A tryptophan sits among leucines, isoleucines and charged side chains on a helical stretch of MJ1380, a putative RNase from Methanocaldococcus jannaschii. This protein is our target, and the binder is a 115-residue nanobody.

Target sequence: MSKRDVKAFLYDILESANDVIEFTKDIDYNEFINNKMIRYAVIRALEIIGEASRYINNDFREKFPNVPWKEMVGLRNILIHKYFGIDYILLWKIVKEDVPKIKKEVEIV

Starting nanobody: QLQLVESGGGLVQAGGSMRLSCAASRNIEYADVGWHRQAPGKQRELVAKIYLDIAEYADSVKGRFTISRDNTKNTVYLQMNSLKVEDTAVYYCAAEKGHFGSIYWGQGTQVTVSS

A model of the two together, with the target as the first chain:
């Protein structure tokens, strides 16, 4: 995997993390659960983070161990539900705590 | 790196009240924070938990215990009323930040309810 490819995947991760933050910065939990368009956009942005992270190899990940690589790769799987309902509390926890950590740790890579 | 310190435990008579505090070393506004207890010879059990303003309680304490938070002090409280001898236990605060995060535990505070 070339260094140009890794840089592109890192940009995808950062852009999607920034999108999540921007989409949710001016709303609270009640507003979030009542806005399907924002929830769908957030879910898609999280899926992009997970997908892009899959393409970053272990040699690169070992250089930056503070980045939660394995958890980021797993984002798509944790958004799967047994029914039509998404776990909104889980989604909000990811939005408010995990995404800012992803941004902070990836932007200094 | 998140540290939790419980306080407020001690000896109280049955029917009495006590408030436990869990002070966090960092912001816990978006953390899932809970109180667990472990009586001698028993498994640790969840007593109450809070996320944002959404609280959940074990059946054995519903109506008697109230969990609350003060985000300006990074502190979660457990108000325990109508205490019973069976509430005697070490009470532990636990916090989970985000879905990726580890669960952080305090060292515990002893609550002893005498008849």
């Amino acid at each position: 995997m070339s260094k140009r490819d890794v840089k592109a995947f890192l940009y995808d991760i950062l852009e999607s993390a920034n999108d999540v933050i921007e989409f949710t910065k001016d709303i609270d939990y009640n507003e979030f659960i009542n806005n399907k368009m924002i929830r769908y956009a957030v879910i898609r942005a999280l899926e992009i983070i997970g997908e892009a992270s899959r393409y970053i190899n272990n040699d690169f990940r070992e250089k930056f161990p503070n980045v939660p690589w394995k958890e980021m790769v797993g984002l798509r799987n944790i958004l799967i539900h047994k029914y039509f309902g998404i776990d909104y509390i889980l989604l909000w926890k990811i939005v408010k705590e995990d995404v800012p950590k992803i941004k902070k740790e990836v932007e200094i890579v | 790196q998140l540290q939790l310190v419980e306080s407020g435990g001690g000896l109280v008579q049955a029917g009495g009240s006590m408030r436990l505090s869990c002070a966090a070393s960092r912001n816990i506004e978006y953390a899932d924070v809970g109180w667990h207890r472990q009586a001698p010879g028993k498994q640790r059990e969840l007593v109450a938990k809070i996320y944002l303003d959404i609280a959940e309680y074990a059946d054995s304490v519903k109506g008697r215990f109230t969990i609350s938070r003060d985000n300006t002090k990074n502190t979660v409280y457990l108000q325990m009323n109508s205490l019973k001898v069976e509430d005697t236990a070490v009470y532990y605060c636990a916090a989970e930040k985000g879905h990726f995060g580890s669960i952080y535990w305090g060292q515990g505070t002893q609550v002893t309810v005498s008849s």

Nothing here is measured: the structures are predicted, and each effect on binding is a computed judgment of the modelled interface. Residues are numbered sequentially along each chain, with no antibody numbering scheme. All mutations are in the binder, and each design is made from the best one so far, called the parent. The first parent has no reliable placement on the target, so its contacts are unknown.

## Design 1: two glutamates and a tyrosine

Would binding be better or worse after Asp32 to Glu in CDR1, plus His99 to Tyr and Ser102 to Glu in CDR3? Neither: it is predicted to be similar. The nanobody still has no clear placement, and the parent stays.

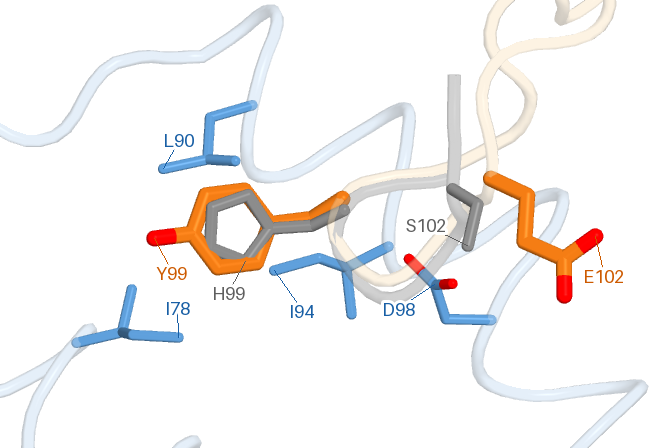
His99 to Tyr and Ser102 to Glu, with old side chains gray, new ones orange, and target Ile78, Leu90, Ile94 and Asp98 blue. Here and below, any dashes link polar atoms that lie close in one sampled model; the description keeps to bonds found in a majority of the models.

## Design 2: all three loops

Does a variant with Tyr30 to Leu in CDR1, Leu52 to Tyr in CDR2 and Gly101 to Thr in CDR3 bind better or worse than the parent? Worse; predicted binding drops. Without a dependable structure, no single mutation can be blamed.

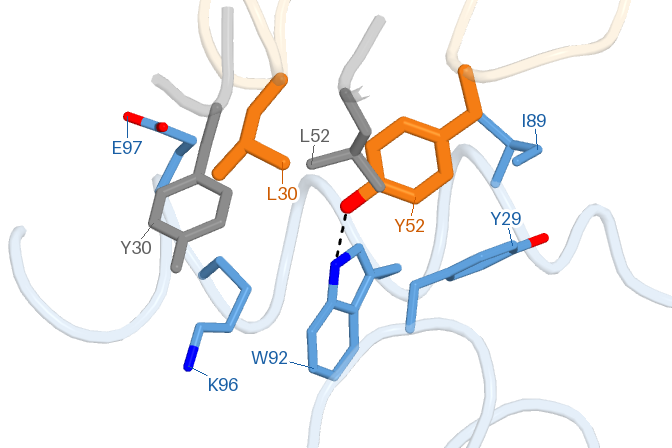
Tyr30 to Leu and Leu52 to Tyr, with target Tyr29, Trp92, Lys96 and Glu97.

## Design 3: a tyrosine and two glycines

Does the nanobody bind better with Tyr51 to Leu in CDR2, plus Gly98 to Asn and Gly101 to His in CDR3? No, it is predicted to bind worse. Replacing glycines may restrict the loop's shape, but there are no trustworthy contacts to check.

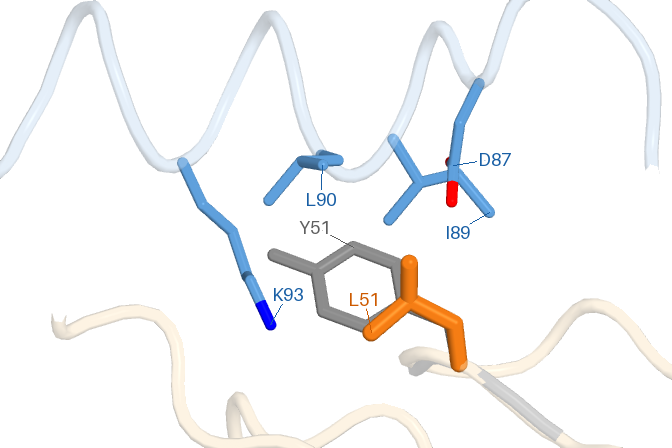
Tyr51 to Leu, parent overlaid on the new pose, with target Asp87, Ile89, Leu90 and Lys93.

## Design 4: two aromatic positions

Tyr30 to Glu, together with Phe100 to His in CDR3: keep or toss? Toss; computed binding worsens. Both mutations make an aromatic position more polar, though the placement remains uncertain.

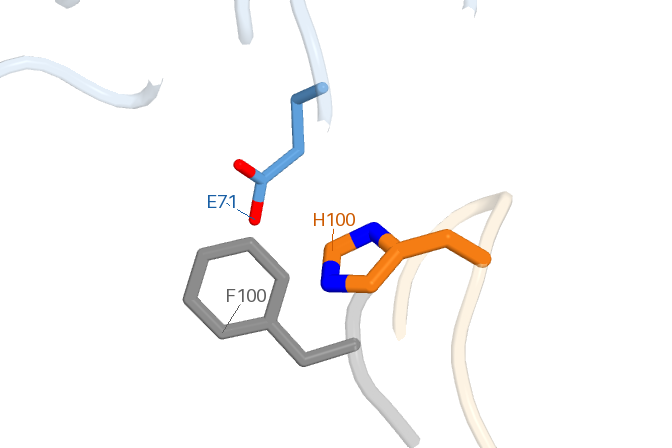
Phe100 to His, parent overlaid on the new pose, with target Glu71.

## Design 5: glutamate at 30

Is Tyr30 to Glu alone worse than the parent? Yes, it is predicted to be worse. Losing the ring or adding a charge could be responsible; the structure is too uncertain to say.

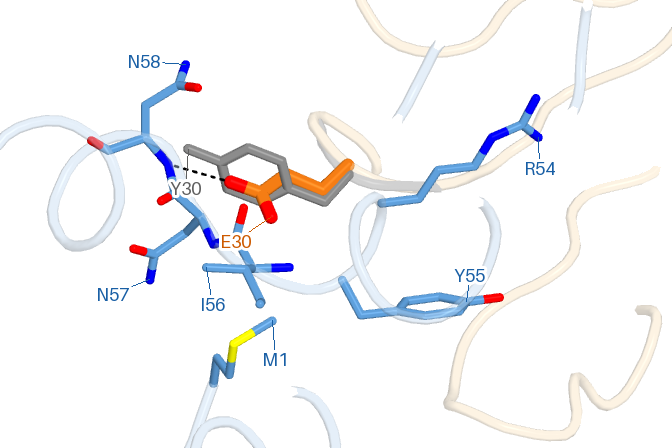
Tyr30 to Glu, parent overlaid on the new pose, with target Arg54, Tyr55 and Asn57.

## Design 6: changing two tyrosines

What happens with Tyr30 to Trp and Tyr51 to Gln? Predicted binding decreases. One position gains a larger ring and the other loses its ring, with no reliable contacts to separate the effects.

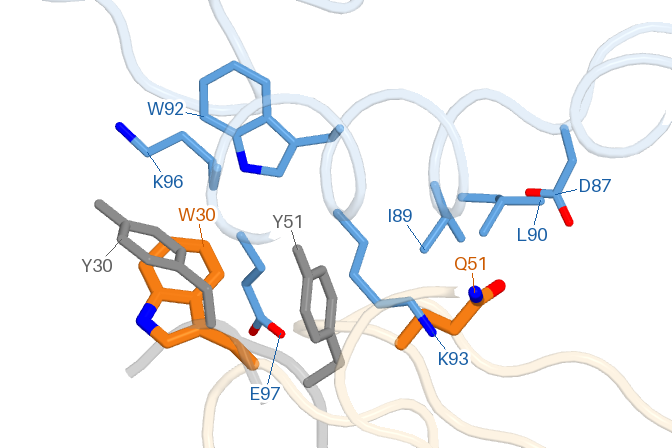
Tyr30 to Trp and Tyr51 to Gln, with target Ile89, Trp92, Lys93, Lys96 and Glu97.

## Design 7: a charge and a ring

Would binding be better or worse after Lys97 to Glu and His99 to Phe, both in CDR3? Worse, the prediction suggests. No convincing pose emerges to explain it.

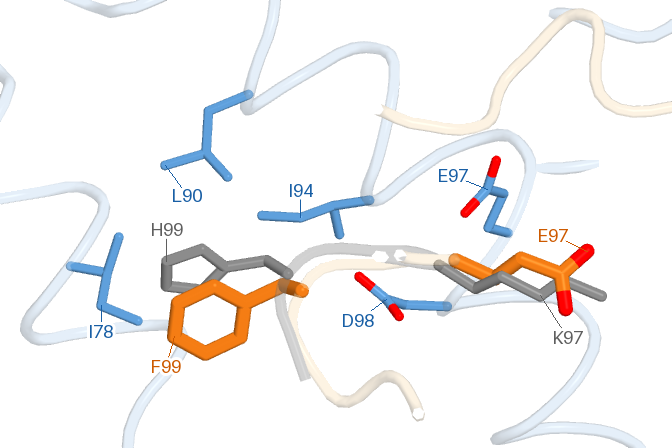
Lys97 to Glu and His99 to Phe, with target Ile78, Leu90, Ile94 and Glu97.

## Design 8: phenylalanine at 99

Does His99 to Phe alone bind better or worse than the parent? Worse; modelled binding drops. The placement is still unclear, but a more hydrophobic ring here is apparently not enough.

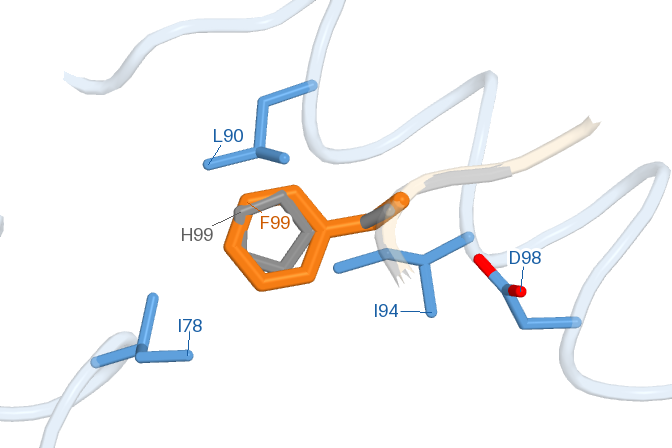
His99 to Phe, with target Ile78, Leu90, Ile94 and Asp98.

## Design 9: histidine at 100

Does the nanobody bind better with only Phe100 to His? No, it is predicted to bind worse. The position may prefer a nonpolar ring, though no firm contacts show why.

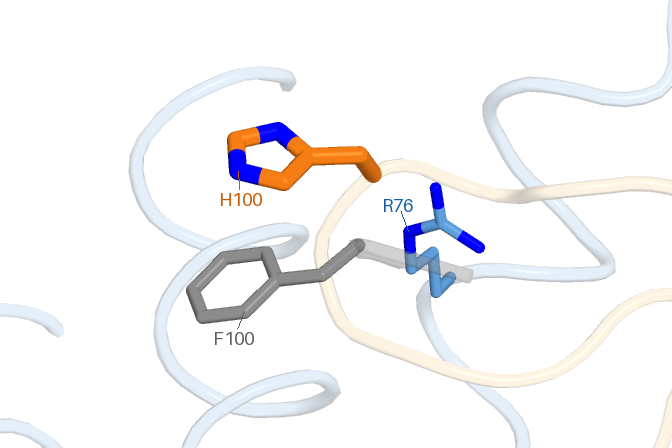
Phe100 to His, parent overlaid on the new pose, with target Arg76.

## Design 10: positions 32, 97 and 99

Asp32 to Glu, Lys97 to Leu and His99 to Tyr, still on the starting nanobody: keep or toss? Keep; predicted binding improves greatly, and this becomes the parent.

A credible pose now appears. Binder Glu32 forms a salt bridge with target Lys93, and binder Leu97 rests against target Glu97. Binder Tyr99 lies on the target's Ile78, Leu90 and Ile94, a hydrophobic patch suited to a broad ring, while its backbone hydrogen bonds to target Asp98.

Design 1 shares Glu32 and Tyr99 without a gain, which suggests that Leu97 matters. However, that design also changes position 102, so the credit belongs to the combination.

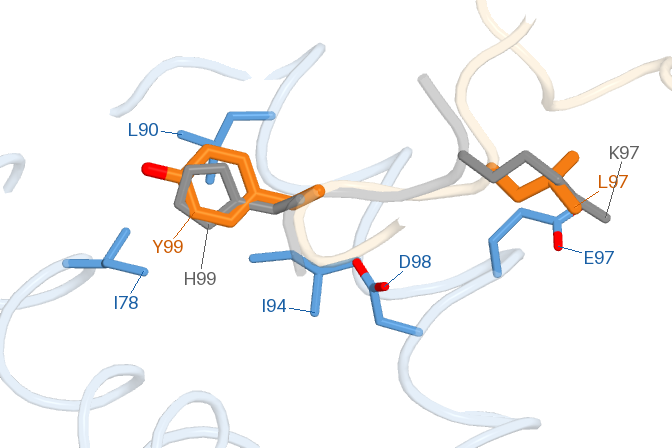
His99 to Tyr and Lys97 to Leu, with target Ile78, Leu90, Ile94, Glu97 and Asp98.

## Design 11: two acids and a hydroxyl

In the parent, Leu97 touches target Glu97, Tyr99 covers the hydrophobic patch, and Glu56 in CDR2 has no consistent contact. Is a variant with Glu56 to Asp, Leu97 to Glu and Tyr99 to Phe worse? Yes, it is predicted to be far worse.

The pose becomes unreliable. Repulsion between the new glutamate and target Glu97 is plausible, although losing the tyrosine hydroxyl or shortening residue 56 could contribute.

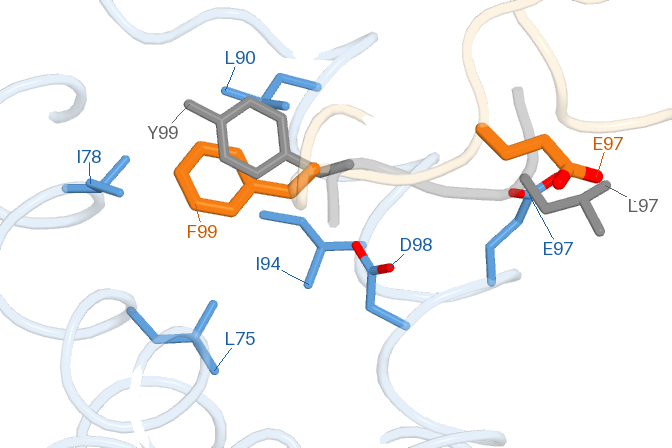
Tyr99 to Phe and Leu97 to Glu, with target Ile78, Leu90, Ile94 and Glu97.

## Design 12: further along CDR3

Neither Ser102 nor Ile103 of the binder makes lasting contact with the target. What happens with Ser102 to Glu and Ile103 to Thr? Predicted binding increases, and both mutations carry forward.

The new residues make no lasting contact either, so the interface does not explain the gain. More polar side chains may suit this part of the loop.

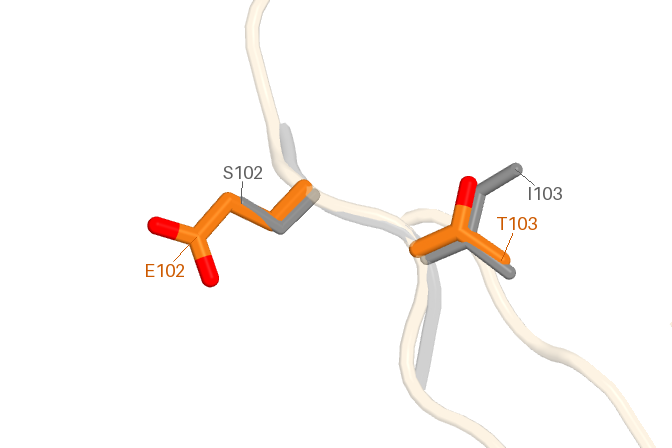
Ser102 to Glu and Ile103 to Thr, with no target residue close enough to draw.

## Design 13: three smaller side chains

Binder Glu32 pairs with target Lys93, and binder Leu52 meets target Tyr29 and Trp92. Binder Phe100 sits against target Glu71, Leu75, Ile78 and Asp98, with a backbone hydrogen bond to that aspartate. Would binding be better or worse after Glu32 to Asn, Leu52 to Val and Phe100 to Asn? Much worse, by the prediction.

No dependable pose remains. Giving up a charge pair and hydrophobic bulk together is the likely cause, with each mutation's share unknown.

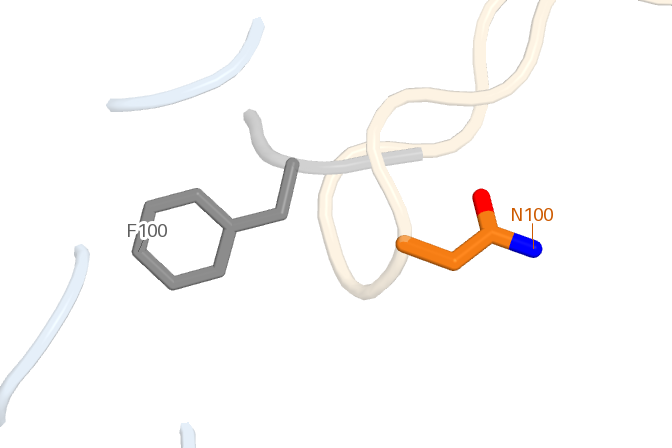
Phe100 to Asn, parent overlaid on the new pose, with no target residue close enough to draw.

## Design 14: aspartate and tryptophan

Binder Tyr30 lies against target Lys96 and Glu97, and binder Tyr51 against target Ile89, Trp92 and Lys93. Does a variant with Tyr30 to Asp and Tyr51 to Trp bind better or worse? Worse; computed binding drops sharply.

The placement turns uncertain. Aspartate may be repelled by target Glu97, and tryptophan may be too bulky for the space that tyrosine fills.

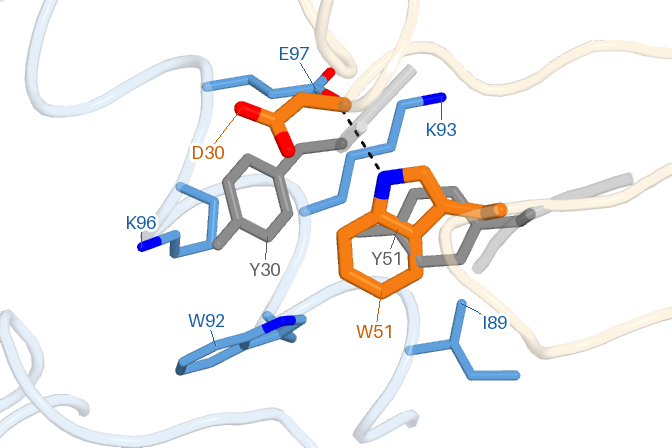
Tyr30 to Asp and Tyr51 to Trp, with target Ile89, Trp92, Lys93, Lys96 and Glu97.

## Design 15: arginine at 100

Binder Phe100 touches two target acids, Glu71 and Asp98, as well as Leu75 and Ile78. Does the nanobody bind better with Phe100 to Arg? No, it is predicted to bind far worse.

This mutation alone costs the design its reliable pose. Despite the nearby acids, the site probably rewards a nonpolar ring against the leucine and isoleucine more than a complementary charge.

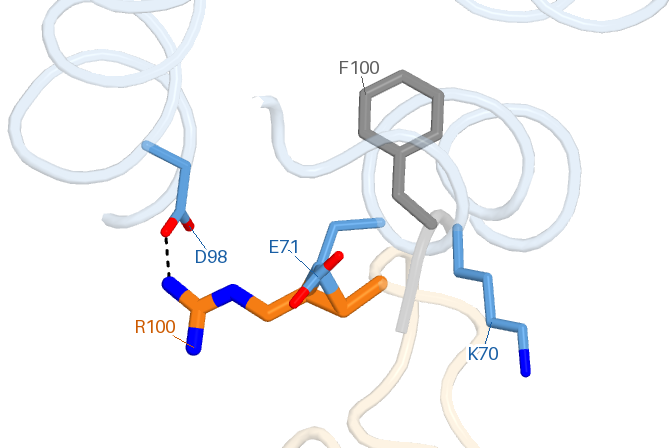
Phe100 to Arg, parent overlaid on the new pose, with target Lys70, Glu71 and Asp98.

## Design 16: revisiting 97 and 99

In this parent, Leu97 only grazes target Glu97 and Asp98, while Tyr99 covers target Ile78, Leu90 and Ile94. Leu97 to Lys and Tyr99 to His: keep or toss? Toss; predicted binding worsens greatly.

Here the pose holds. Binder Lys97 forms a salt bridge with target Glu97, but binder Arg26 in CDR1 loses its own bridge to that residue. Binder His99 keeps the backbone hydrogen bond and touches target Leu90 and Ile94, but no longer reaches Ile78. Binder Phe100 gains contact with target Pro68 and Ile102. A likely reading is that one salt bridge merely replaces another while the smaller ring covers less of the patch.

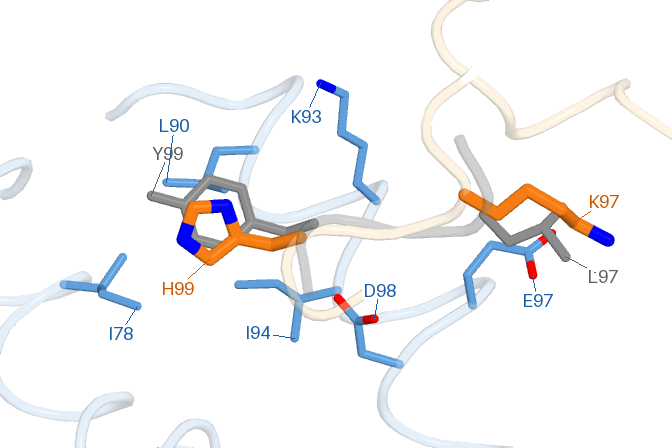
Leu97 to Lys and Tyr99 to His, with target Ile78, Leu90, Ile94, Glu97 and Asp98.

## Design 17: asparagine and alanine

Binder Tyr30 rests on target Lys96 and Glu97, and binder Leu52 on target Tyr29 and Trp92. Is a variant with Tyr30 to Asn and Leu52 to Ala worse? Yes, far worse in the prediction.

It has no clear placement, probably because the shorter side chains leave too little surface to pack with.

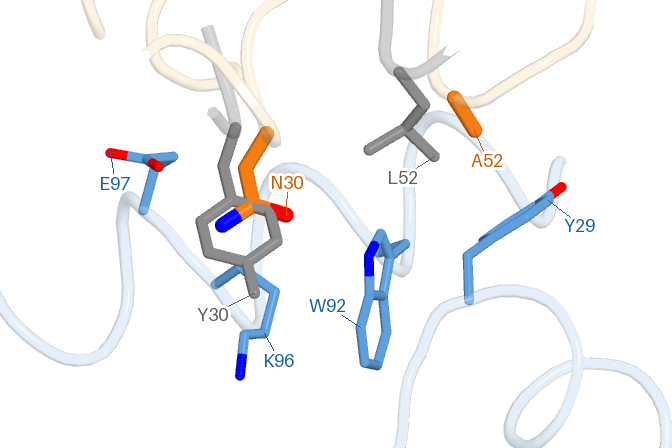
Tyr30 to Asn and Leu52 to Ala, with target Tyr29, Trp92, Lys96 and Glu97.

## Design 18: a charge reversal

Binder Glu96 in CDR3 has no persistent contact with the target. What happens with Glu96 to Lys? Predicted binding increases, and this becomes the parent.

The lysine has no persistent contact either, but its neighbor Leu97 now sits against target Glu97 again, hinting at a shift in the loop. Net charge alone is an unlikely explanation, since design 12 improves while adding a negative charge.

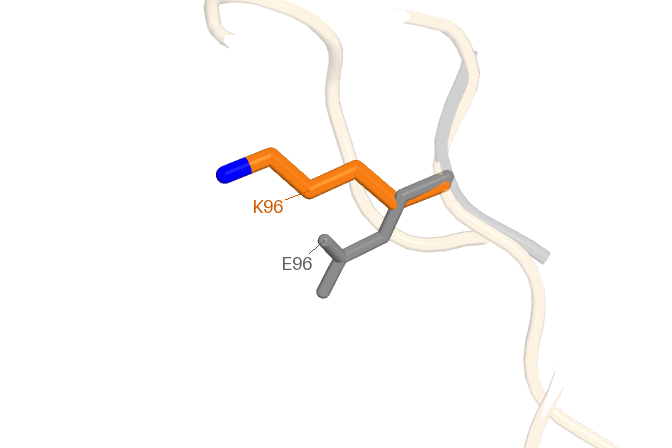
Glu96 to Lys, with no target residue close enough to draw.

## Design 19: asparagine and lysine

Binder Tyr51 contacts target Ile89, Trp92 and Lys93, while binder Phe100 occupies the site around target Leu75 and Ile78. Would binding be better or worse after Tyr51 to Asn and Phe100 to Lys? It is expected to be much worse.

The pose is no longer trustworthy. Lost aromatic packing is the likely reason, in line with arginine at 100, though these two mutations are not separated.

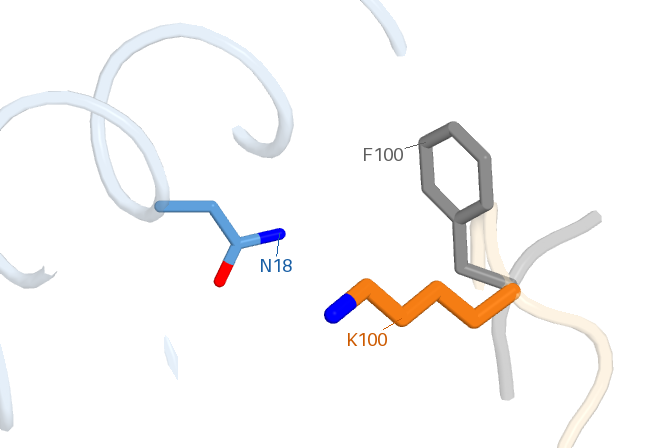
Phe100 to Lys, parent overlaid on the new pose, with target Asn18.

## What this target wants

The best binder by prediction is design 18: QLQLVESGGGLVQAGGSMRLSCAASRNIEYAEVGWHRQAPGKQRELVAKIYLDIAEYADSVKGRFTISRDNTKNTVYLQMNSLKVEDTAVYYCAAKLGYFGETYWGQGTQVTVSS

It carries Asp32 to Glu, Glu96 to Lys, Lys97 to Leu, His99 to Tyr, Ser102 to Glu and Ile103 to Thr. Its predicted binding is far better than the starting nanobody's, with moderate confidence in the interface.

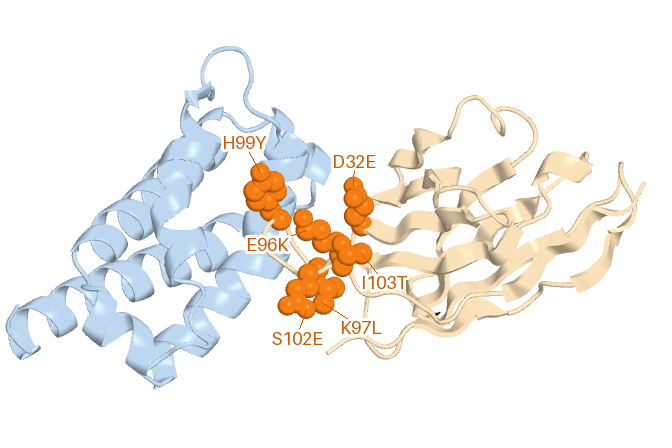
The whole final complex, with the target pale blue, the binder pale orange and side chains that differ from the start as orange spheres.

The predictions favor two adjacent rings in CDR3. Binder Tyr99 and Phe100 cover the target's Leu75, Ile78, Leu90 and Ile94, and both hydrogen bond through their backbones to target Asp98. CDR2 supplies more packing, with Tyr51 and Leu52 against the target's Trp92. In CDR1, Tyr30 lies on target Lys96 and Glu97, while two complementary charges form salt bridges: Arg26 with target Glu97, and Glu32 with target Lys93.

Leucine is favored over either charge at binder position 97, although it is only ever changed alongside other residues. Binder Lys96 and the Glu102 and Thr103 pair are favored too, apparently for indirect reasons.

The clearest things to avoid, according to the predictions, are a polar or positive replacement for binder Phe100 and an acid in place of Tyr30. Designs that replace binder Tyr51 or Leu52, or put phenylalanine at 99, also fare worse. Charged as this surface is, the modelled interface favors keeping the rings and leucines in place, with salt bridges added around them.